# Fitting a nanobody to a MoaF-related domain from Nocardia

A protein surface that mixes aromatic rings, exposed backbone and charge asks several things of a binder at once. The rings need covering, the backbone needs hydrogen-bond partners, and the charges need either water or an opposite charge. That was the problem posed to a 119-residue nanobody by this site on a MoaF-related domain-containing protein from Nocardia.

Nothing here was tested in an assay: all structures and binding effects are a model's predictions.

The target sequence: MKRISTLVTATAVVALNLAGCSSATAGPETTPYGGHFIAKIDNGVVFDLRFTPDGKQLTYRYLAGGHGEETVDPVIAKVGGQTYLITWFEPKTGFTVSHVENYTDHKVDLTWSYTRPDGTHALDLHTATIETAE

The starting nanobody: QVQLQESGGGLVQSGGSLRLSCAASRNIIDDYYFGWYRQAPGNQRELVASIFFGFIEEYVDSVKGRFTISRDIAENTVYLQMNSLNPEDTAVYYCKGTFTSLGKTRDYWGKGTQVTVSS

Co-folded model of the target and the binder:
């Protein structure tokens, strides 16, 4: 009985080591607290997002794909690095919105939770880009 | 009290296009939901396309890629662009709007507009 061993060769990923260039001063950490951002959703909606310095209020305003603005009371949790979980309820729309805002990668993963007129529940998953507006 | 009025229906050949309009009697800035529905003779009224809060669009599978719902807040109007029409799209088309006022959600329907697609 012959056994043939297949050696799975690990692919050597040549990581470019820039150790000599990693000493740049750490810039200010990007956080939601007092932040002003532009979020462009994968469906073409664009939001202006303004957080109060204490993070107790968020004002979202449509720049494209909708109209108006609303100030809401988010809950904010740092989940690692420059990445924050931010969740709020929108009294005007009845949406519950959750963002995972990654300021390092300029990416948001987000959900919209809402109720249709027929009483059925919807839970939409979207992505967005995010940039500081200041 | 909101009144909805559809227009833009008519007779069109197969493969043609129509644009339906649904004009609201008040501004639609705070609207929750608009939907286009259709009813062919002998059938139940069925959802065709809907838009929530001006940006969340849903379509029944039979019209995906051919129909587009949109709204124009300045004109207080919701549209249904219908392309690549076929005879199976023949129906009376109705606009439905859902508005919140005084903490209550109210549904309003238009009178309907006939769309007839000939071969």
């Amino acid at each position: 009985m012959k056994r043939i061993s297949t050696l799975v060769t690990a692919t050597a990923v040549v990581a470019l080591n820039l150790a000599g260039c990693s000493s740049a001063t750490a810039g200010p950490e990007t956080t939601p607290y007092g932040g002003h951002f532009i979020a462009k959703i994968d469906n073409g909606v664009v939001f202006d997002l303004r957080f109060t310095p204490d993070g107790k209020q968020l004002t979202y305003r449509y720049l494209a794909g909708g109209h108006g603005e609303e100030t809401v009371d988010p809950v904010i949790a740092k989940v690692g690095g420059q990445t924050y979980l931010i969740t709020w309820f929108e009294p005007k729309t009845g949406f519950t919105v959750s963002h995972v805002e990654n300021y390092t990668d300029h990416k948001v993963d987000l959900t919209w939770s809402y109720t249709r007129p027929d009483g059925t529940h919807a839970l939409d998953l979207h992505t967005a880009t995010i940039e500081t507006a200041e | 009290q909101v009144q909805l009025q559809e227009s833009g229906g008519g007779l069109v050949q197969s493969g043609g296009s129509l644009r339906l309009s649904c004009a609201a009697s008040r501004n639609i800035i705070d609207d929750y939901y608009f939907g286009w529905y259709r009813q062919a003779p002998g059938n139940q009224r069925e959802l065709v396309a809907s838009i929530f809060f001006g940006f969340i669009e849903e379509y029944v599978d039979s019209v995906k890629g051919r129909f587009t719902i949109s709204r124009d807040i300045a004109e207080n109007t919701v549209y249904l662009q219908m392309n690549s029409l076929n005879p199976e799209d023949t129906a009376v088309y109705y606009c439905k709007g859902t508005f919140t006022s005084l903490g209550k959600t109210r549904d309003y329907w238009g009178k309907g507009t006939q769309v007839t697609v000939s071969s």

Numbering runs sequentially along each chain, with no antibody scheme. At the start, the binder's CDR2 set F52, F53, F55 and I56 against a largely aromatic patch on the target's strands, while its E58 formed a salt bridge with target R116. Binder Y32 and Y33 lay against target P117, and binder I29 and I73 against target H67. Each mutant was built on the running best and compared with it.

## CDR2 and the aromatic strands

In silico, the F52E+F55I mutant's affinity declined relative to the starting design. Binder F52 had rested on target Y114, R116 and P117, and F55 on target V45, Y62 and W112. The mutant could not be placed reliably. Losing both rings, and bringing a charge into a mostly nonpolar contact, probably hurt, though the two replacements could not be separated.

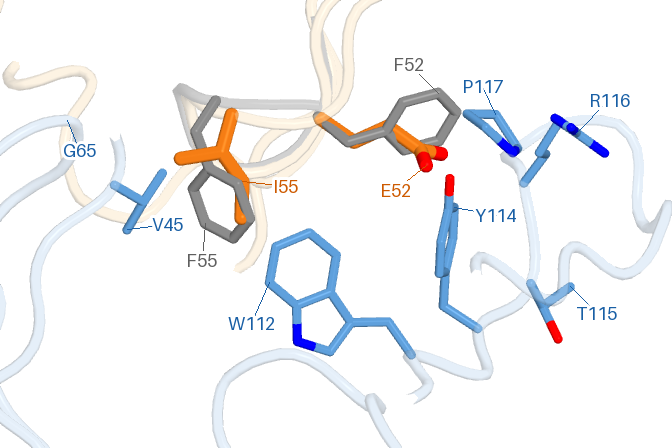
F52E+F55I laid onto the earlier design's pose near target V45, W112, Y114 and R116, with old side chains gray, new ones orange and target residues blue. Here and below, any dashes link polar atoms that lie close in one sampled model; the text follows the consensus of the predictions, so the two can differ.

The G54T mutant was predicted to leave the binder better able to bind the target. Glycine had only grazed target G65, whereas threonine hydrogen-bonded to its backbone, a plausible source of the gain. Contacts shifted elsewhere too: binder F52 reached target F95 and left P117, while binder Y32 lost both P117 and its hydrogen bond to the target's T115 backbone. G54T was carried forward.

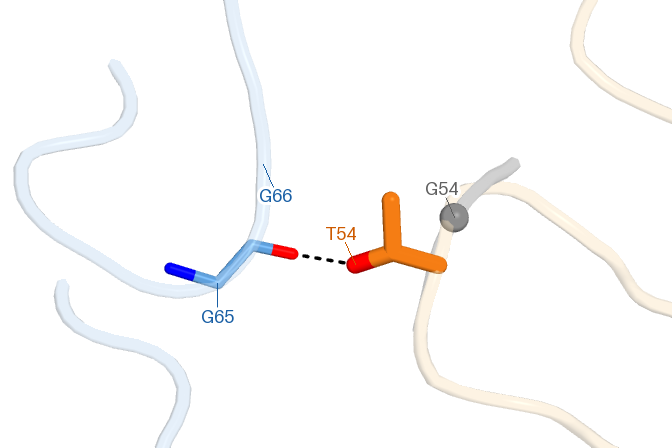
G54T beside target G65 and G66.

Carrying I56V, the binder formed a far weaker predicted interaction than the running best. Isoleucine had fitted against target F95 and W112, and with valine no dependable binding arrangement emerged. Valine is just one carbon smaller, which suggested that this spot needed isoleucine's full reach.

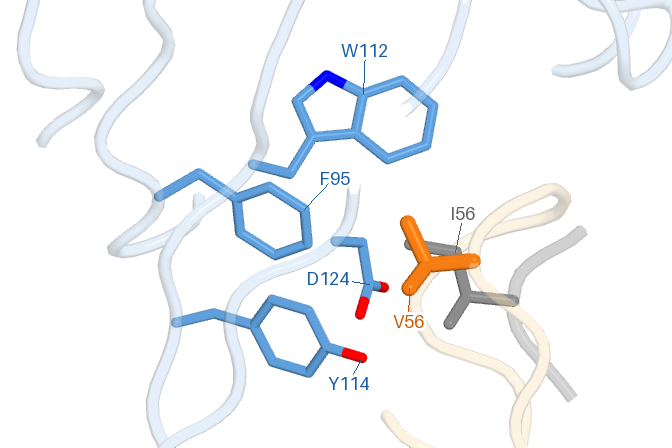
I56V among target F95, W112, Y114 and D124.

## CDR1 and the edges of the patch

Bearing Y32R+F55Y, the binder was predicted to bind less strongly. Binder Y32 had by now settled against target T93, and F55 still covered target V45, Y62 and W112. The mutant's position was uncertain. Either a flexible positive charge in place of a ring or an extra hydroxyl in a nonpolar contact could have been responsible.

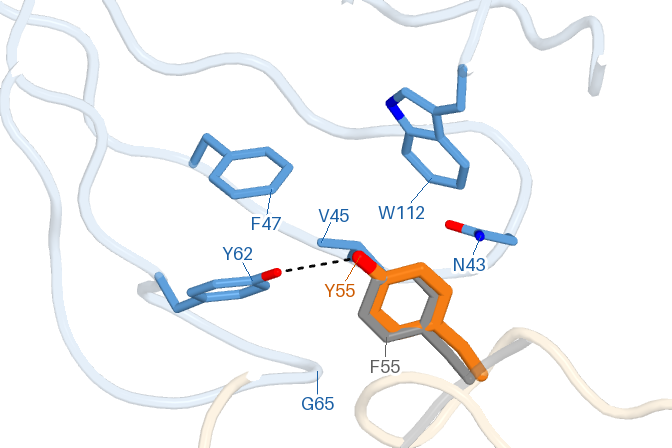
F55Y near target V45, Y62 and W112.

With D30Y+T98P engineered in, the target was expected to find the binder a far looser partner. Binder D30 had only brushed target K92, and T98 had been similarly marginal at target P117. The model could not settle on a complex, and such faint contacts did not explain the loss. Proline may have distorted the base of CDR3, since it restricts the backbone and lacks an amide hydrogen.

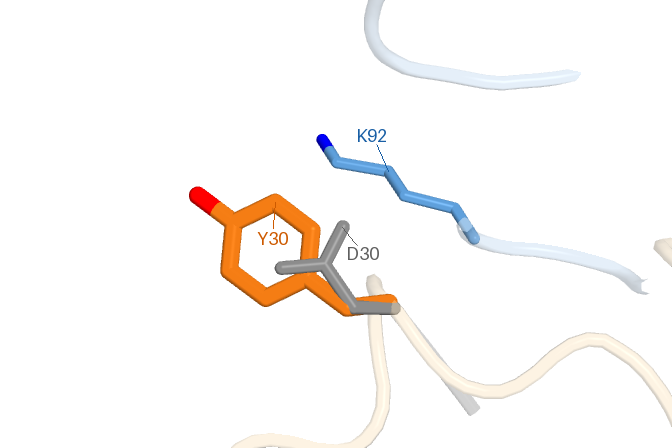
D30Y laid onto the earlier design's pose beside target K92.

The computed affinity of Y33I+E58W fell far below that of the running best. Binder Y33 had leaned on target P117, and E58 had paired with target R116. No trustworthy placement remained. Aromatic rings suit proline's flat face, and tryptophan cannot form a salt bridge, so either replacement may have been costly.

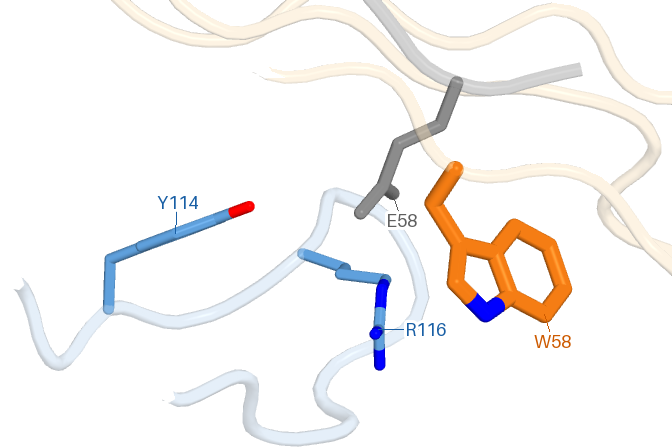
E58W near target Y114 and R116.

E58Q+T100Y was predicted to leave the binder much less able to bind. Glutamine kept the size of binder E58 but removed the charge that paired with target R116. Binder T100 had merely skimmed target P91 and K92, and the mutant's geometry was too uncertain to show what tyrosine did there. The lost salt bridge was a plausible cause, though it was not isolated.

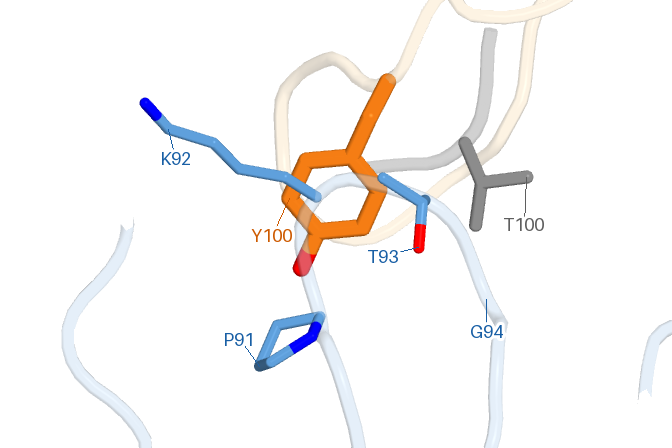
T100Y laid onto the earlier design's pose near target P91, K92, T93 and G94.

Carrying F52V+L102A, the binder made a much weaker modelled interaction. Binder F52 had spanned target F95, Y114 and R116, whereas L102 had no consistent partner on the target. With no reliable complex to inspect, the likelier explanation was that valine was too small to span that surface, although an effect on CDR3's shape remained possible.

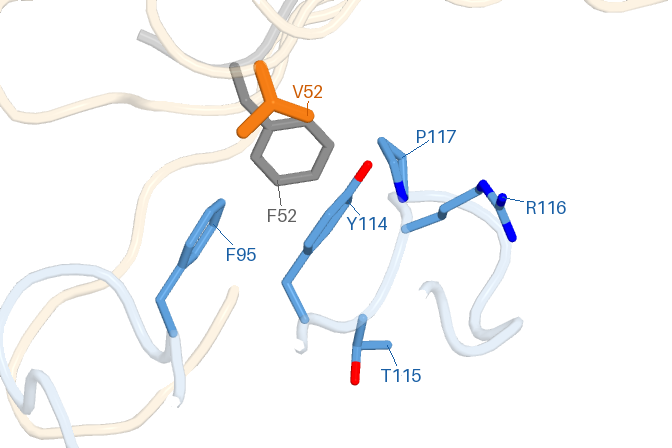
F52V among target F95, Y114, R116 and P117.

## The tip of CDR2 and its neighboring loops

Bearing F53Y, the binder was expected to hold the target less strongly. Phenylalanine had sat against target T93 and F95, and the tyrosine mutant had no well-defined docking. The only difference was a hydroxyl, so the position probably offered little room, or no good partner, for a polar tip.

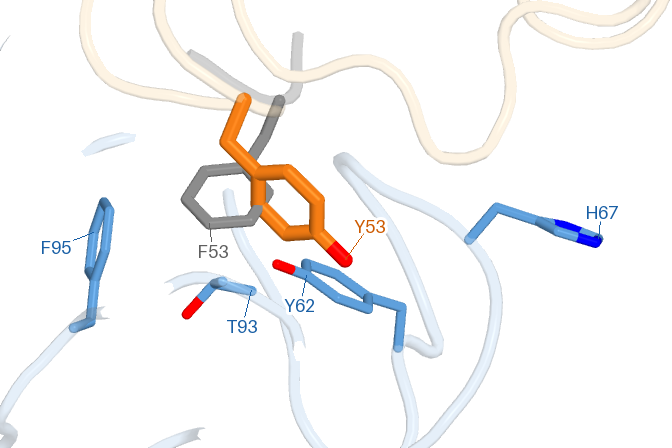
F53Y near target Y62, H67, T93 and F95.

Introducing D30N+F55Y gave the target a far looser predicted partner. Binder D30 lost its charge at the fringe of target K92, and F55 again gained a hydroxyl where it had met target V45, Y62 and W112. The arrangement was unresolved. Burying that hydroxyl may have been unfavorable, but losing an attraction to the lysine could also have mattered.

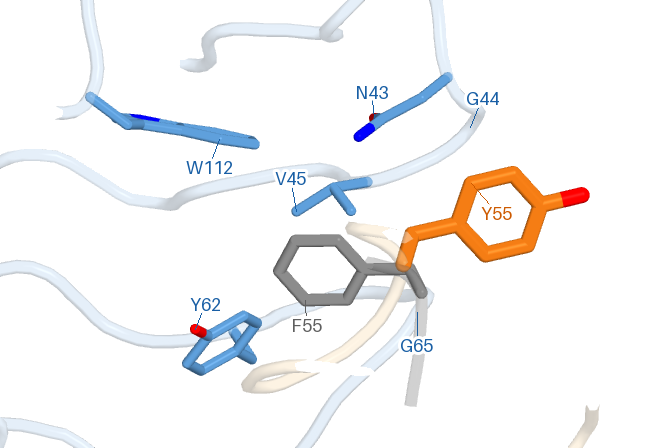
F55Y near target N43, V45, Y62 and W112.

In silico, the affinity of F55L+T100N dropped steeply. Binder T100 had been peripheral, near target P91 and K92, while F55 had made close contact with target V45, Y62 and W112. The model found no convincing fit. Leucine preserved the nonpolar character at 55, hinting that the flat ring itself mattered, though the asparagine may have shared the blame.

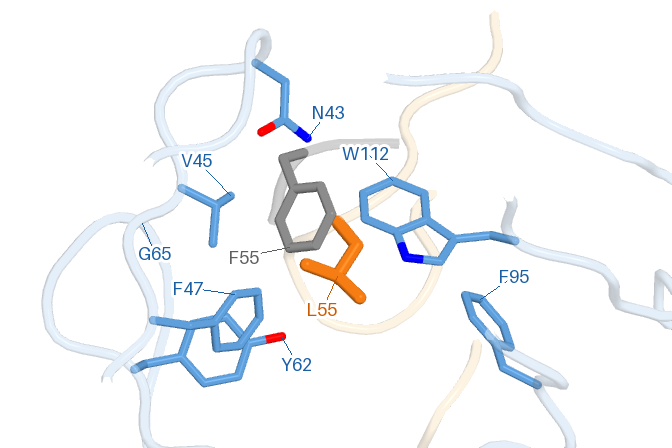
F55L among target V45, Y62, F95 and W112.

T54P+F55Y was predicted to leave the binder far less able to engage the target. Proline removed the binder threonine that had hydrogen-bonded to the backbone of target G65, and tyrosine again altered the ring facing target V45, Y62 and W112. This mutant could not be positioned with confidence either. Proline might also have forced the CDR2 turn out of shape.

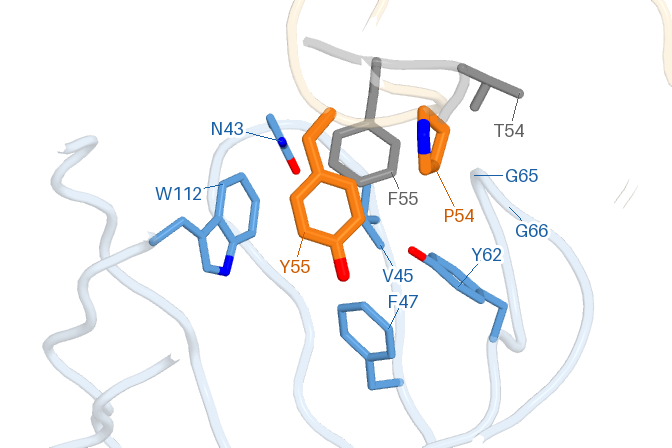
T54P+F55Y laid onto the earlier design's pose near target V45, Y62, G65 and W112.

Carrying Y32N+F53A, the binder formed a weaker computed interaction than the running best. Both binder rings had touched target T93, and F53 had also reached target F95. The new contacts could not be determined, but two much smaller side chains probably left this area poorly covered.

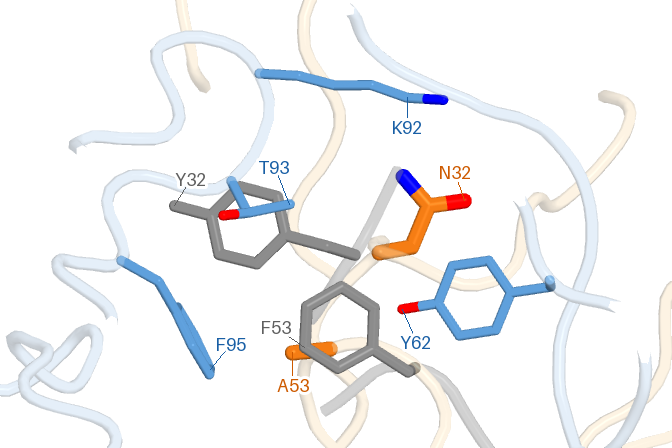
Y32N+F53A near target Y62, K92, T93 and F95.

Bearing F53L+T54D, the binder was predicted to bind more strongly. Binder L53 kept the contacts with target T93 and F95, so nonpolar bulk apparently sufficed there without a ring. At binder position 54, the hydrogen bond to target G65 gave way to an aspartate that lay against target G66 and hydrogen-bonded to both the backbone and side chain of H67. A carboxylate suits such donors and may explain the gain, though neither replacement was tested alone. Both were carried forward.

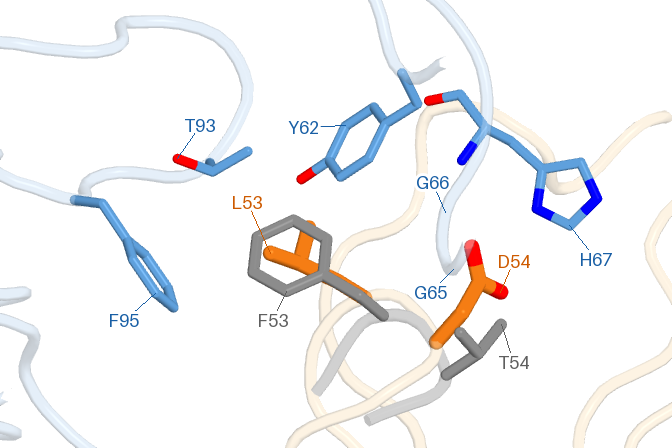
F53L+T54D near target G65, G66, H67, T93 and F95.

## CDR3 between two target prolines

With T98A+T105L engineered in, the target was expected to find the binder a tighter partner. Binder A98 remained at the margin of target P117, as threonine had been. Binder T105 had lacked a regular contact, but leucine reached P117. Extra nonpolar cover for the proline ring was the visible change and a plausible reason for the gain. The pair joined the running best.

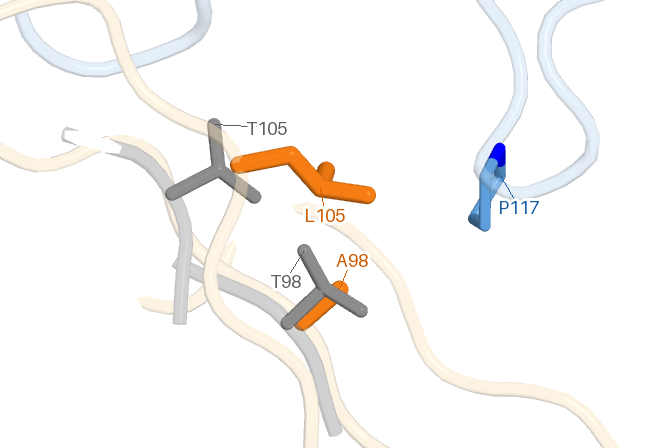
T98A+T105L beside target P117.

The modelled affinity of I56L+T100S declined relative to the running best. Binder L56 met the same target residues as isoleucine had: F95, W112 and Y114. Binder S100 still grazed target P91 and K92 but lost threonine's light touch on T93 and G94. These small differences did not clearly explain the result, although leucine's different branching may have fitted the rings less snugly.

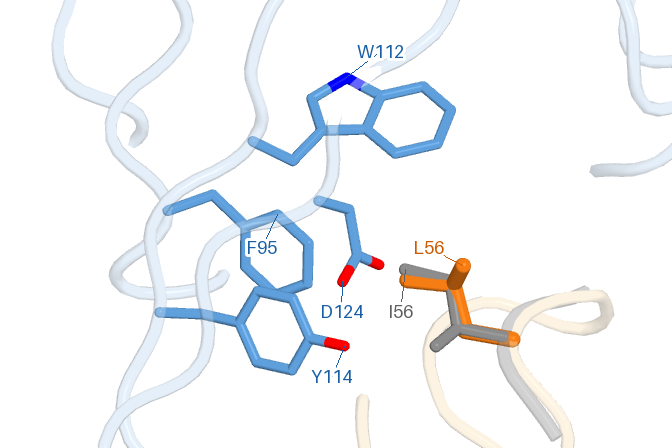
I56L among target F95, W112, Y114 and D124.

T100Y+L105Y was predicted to leave the binder better able to bind. Binder Y100 replaced glancing contacts with firm ones against target F89, T93 and G94. Binder Y105 kept the contact with target P117 and added a hydrogen bond to the T93 backbone. Meanwhile, binder Y32 gained target H67 and K92, and A98 closed in on P117. The tyrosines apparently bridged gaps that shorter side chains could not, and both were kept. T100Y had also appeared in the setback with E58Q, which cast more suspicion on that lost charge, though the surrounding sequence had since changed.

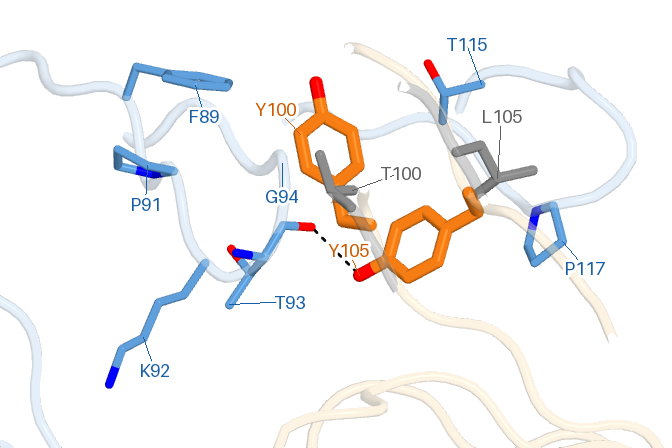
T100Y+L105Y near target F89, T93, G94 and P117.

## The whole interface

That last mutant was the best design overall. It differed from the start by F53L+G54D+T98A+T100Y+T105Y, had a confidently modelled interface, and was predicted to bind far better.

The final nanobody: QVQLQESGGGLVQSGGSLRLSCAASRNIIDDYYFGWYRQAPGNQRELVASIFLDFIEEYVDSVKGRFTISRDIAENTVYLQMNSLNPEDTAVYYCKGAFYSLGKYRDYWGKGTQVTVSS

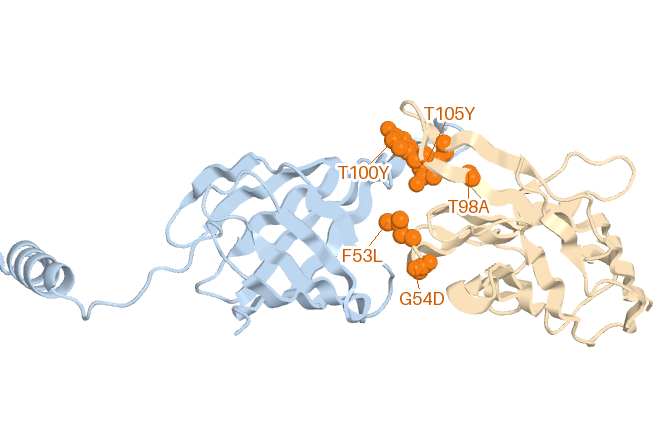
The final complex, with the target pale blue, the binder pale orange and side chains that differ from the start shown as orange spheres.

## What this target wants

The predictions favored a closely fitted nonpolar core in the binder's CDR2: phenylalanine at 52 over target F95, Y114, R116 and P117, phenylalanine at 55 against target V45, Y62 and W112, and isoleucine at 56 on target F95 and Y114. Every mutant that altered these positions lost ground, although only I56V was tested alone. Binder position 53 accommodated leucine or phenylalanine against target T93 and F95.

Around that core, the predictions favored polar groups with specific partners: binder D54 for the target's H67 loop and binder E58 for target R116. They also favored tyrosines in the binder's CDR3, with Y100 reaching target F89, T93 and G94, and Y105 linking target P117 to the T93 backbone, alongside a small alanine at 98. In CDR1, binder Y32 covered target H67, K92 and T93, Y33 covered P117, and I29 joined framework I73 at target H67.

The predictions argued most directly against shortening binder I56 or adding a hydroxyl at 53. On the less certain evidence of paired replacements, they also discouraged tyrosine at 55, giving up the rings at 32, 33, 52 or 55, removing the charge at 30 or 58, and placing proline at 54 or 98.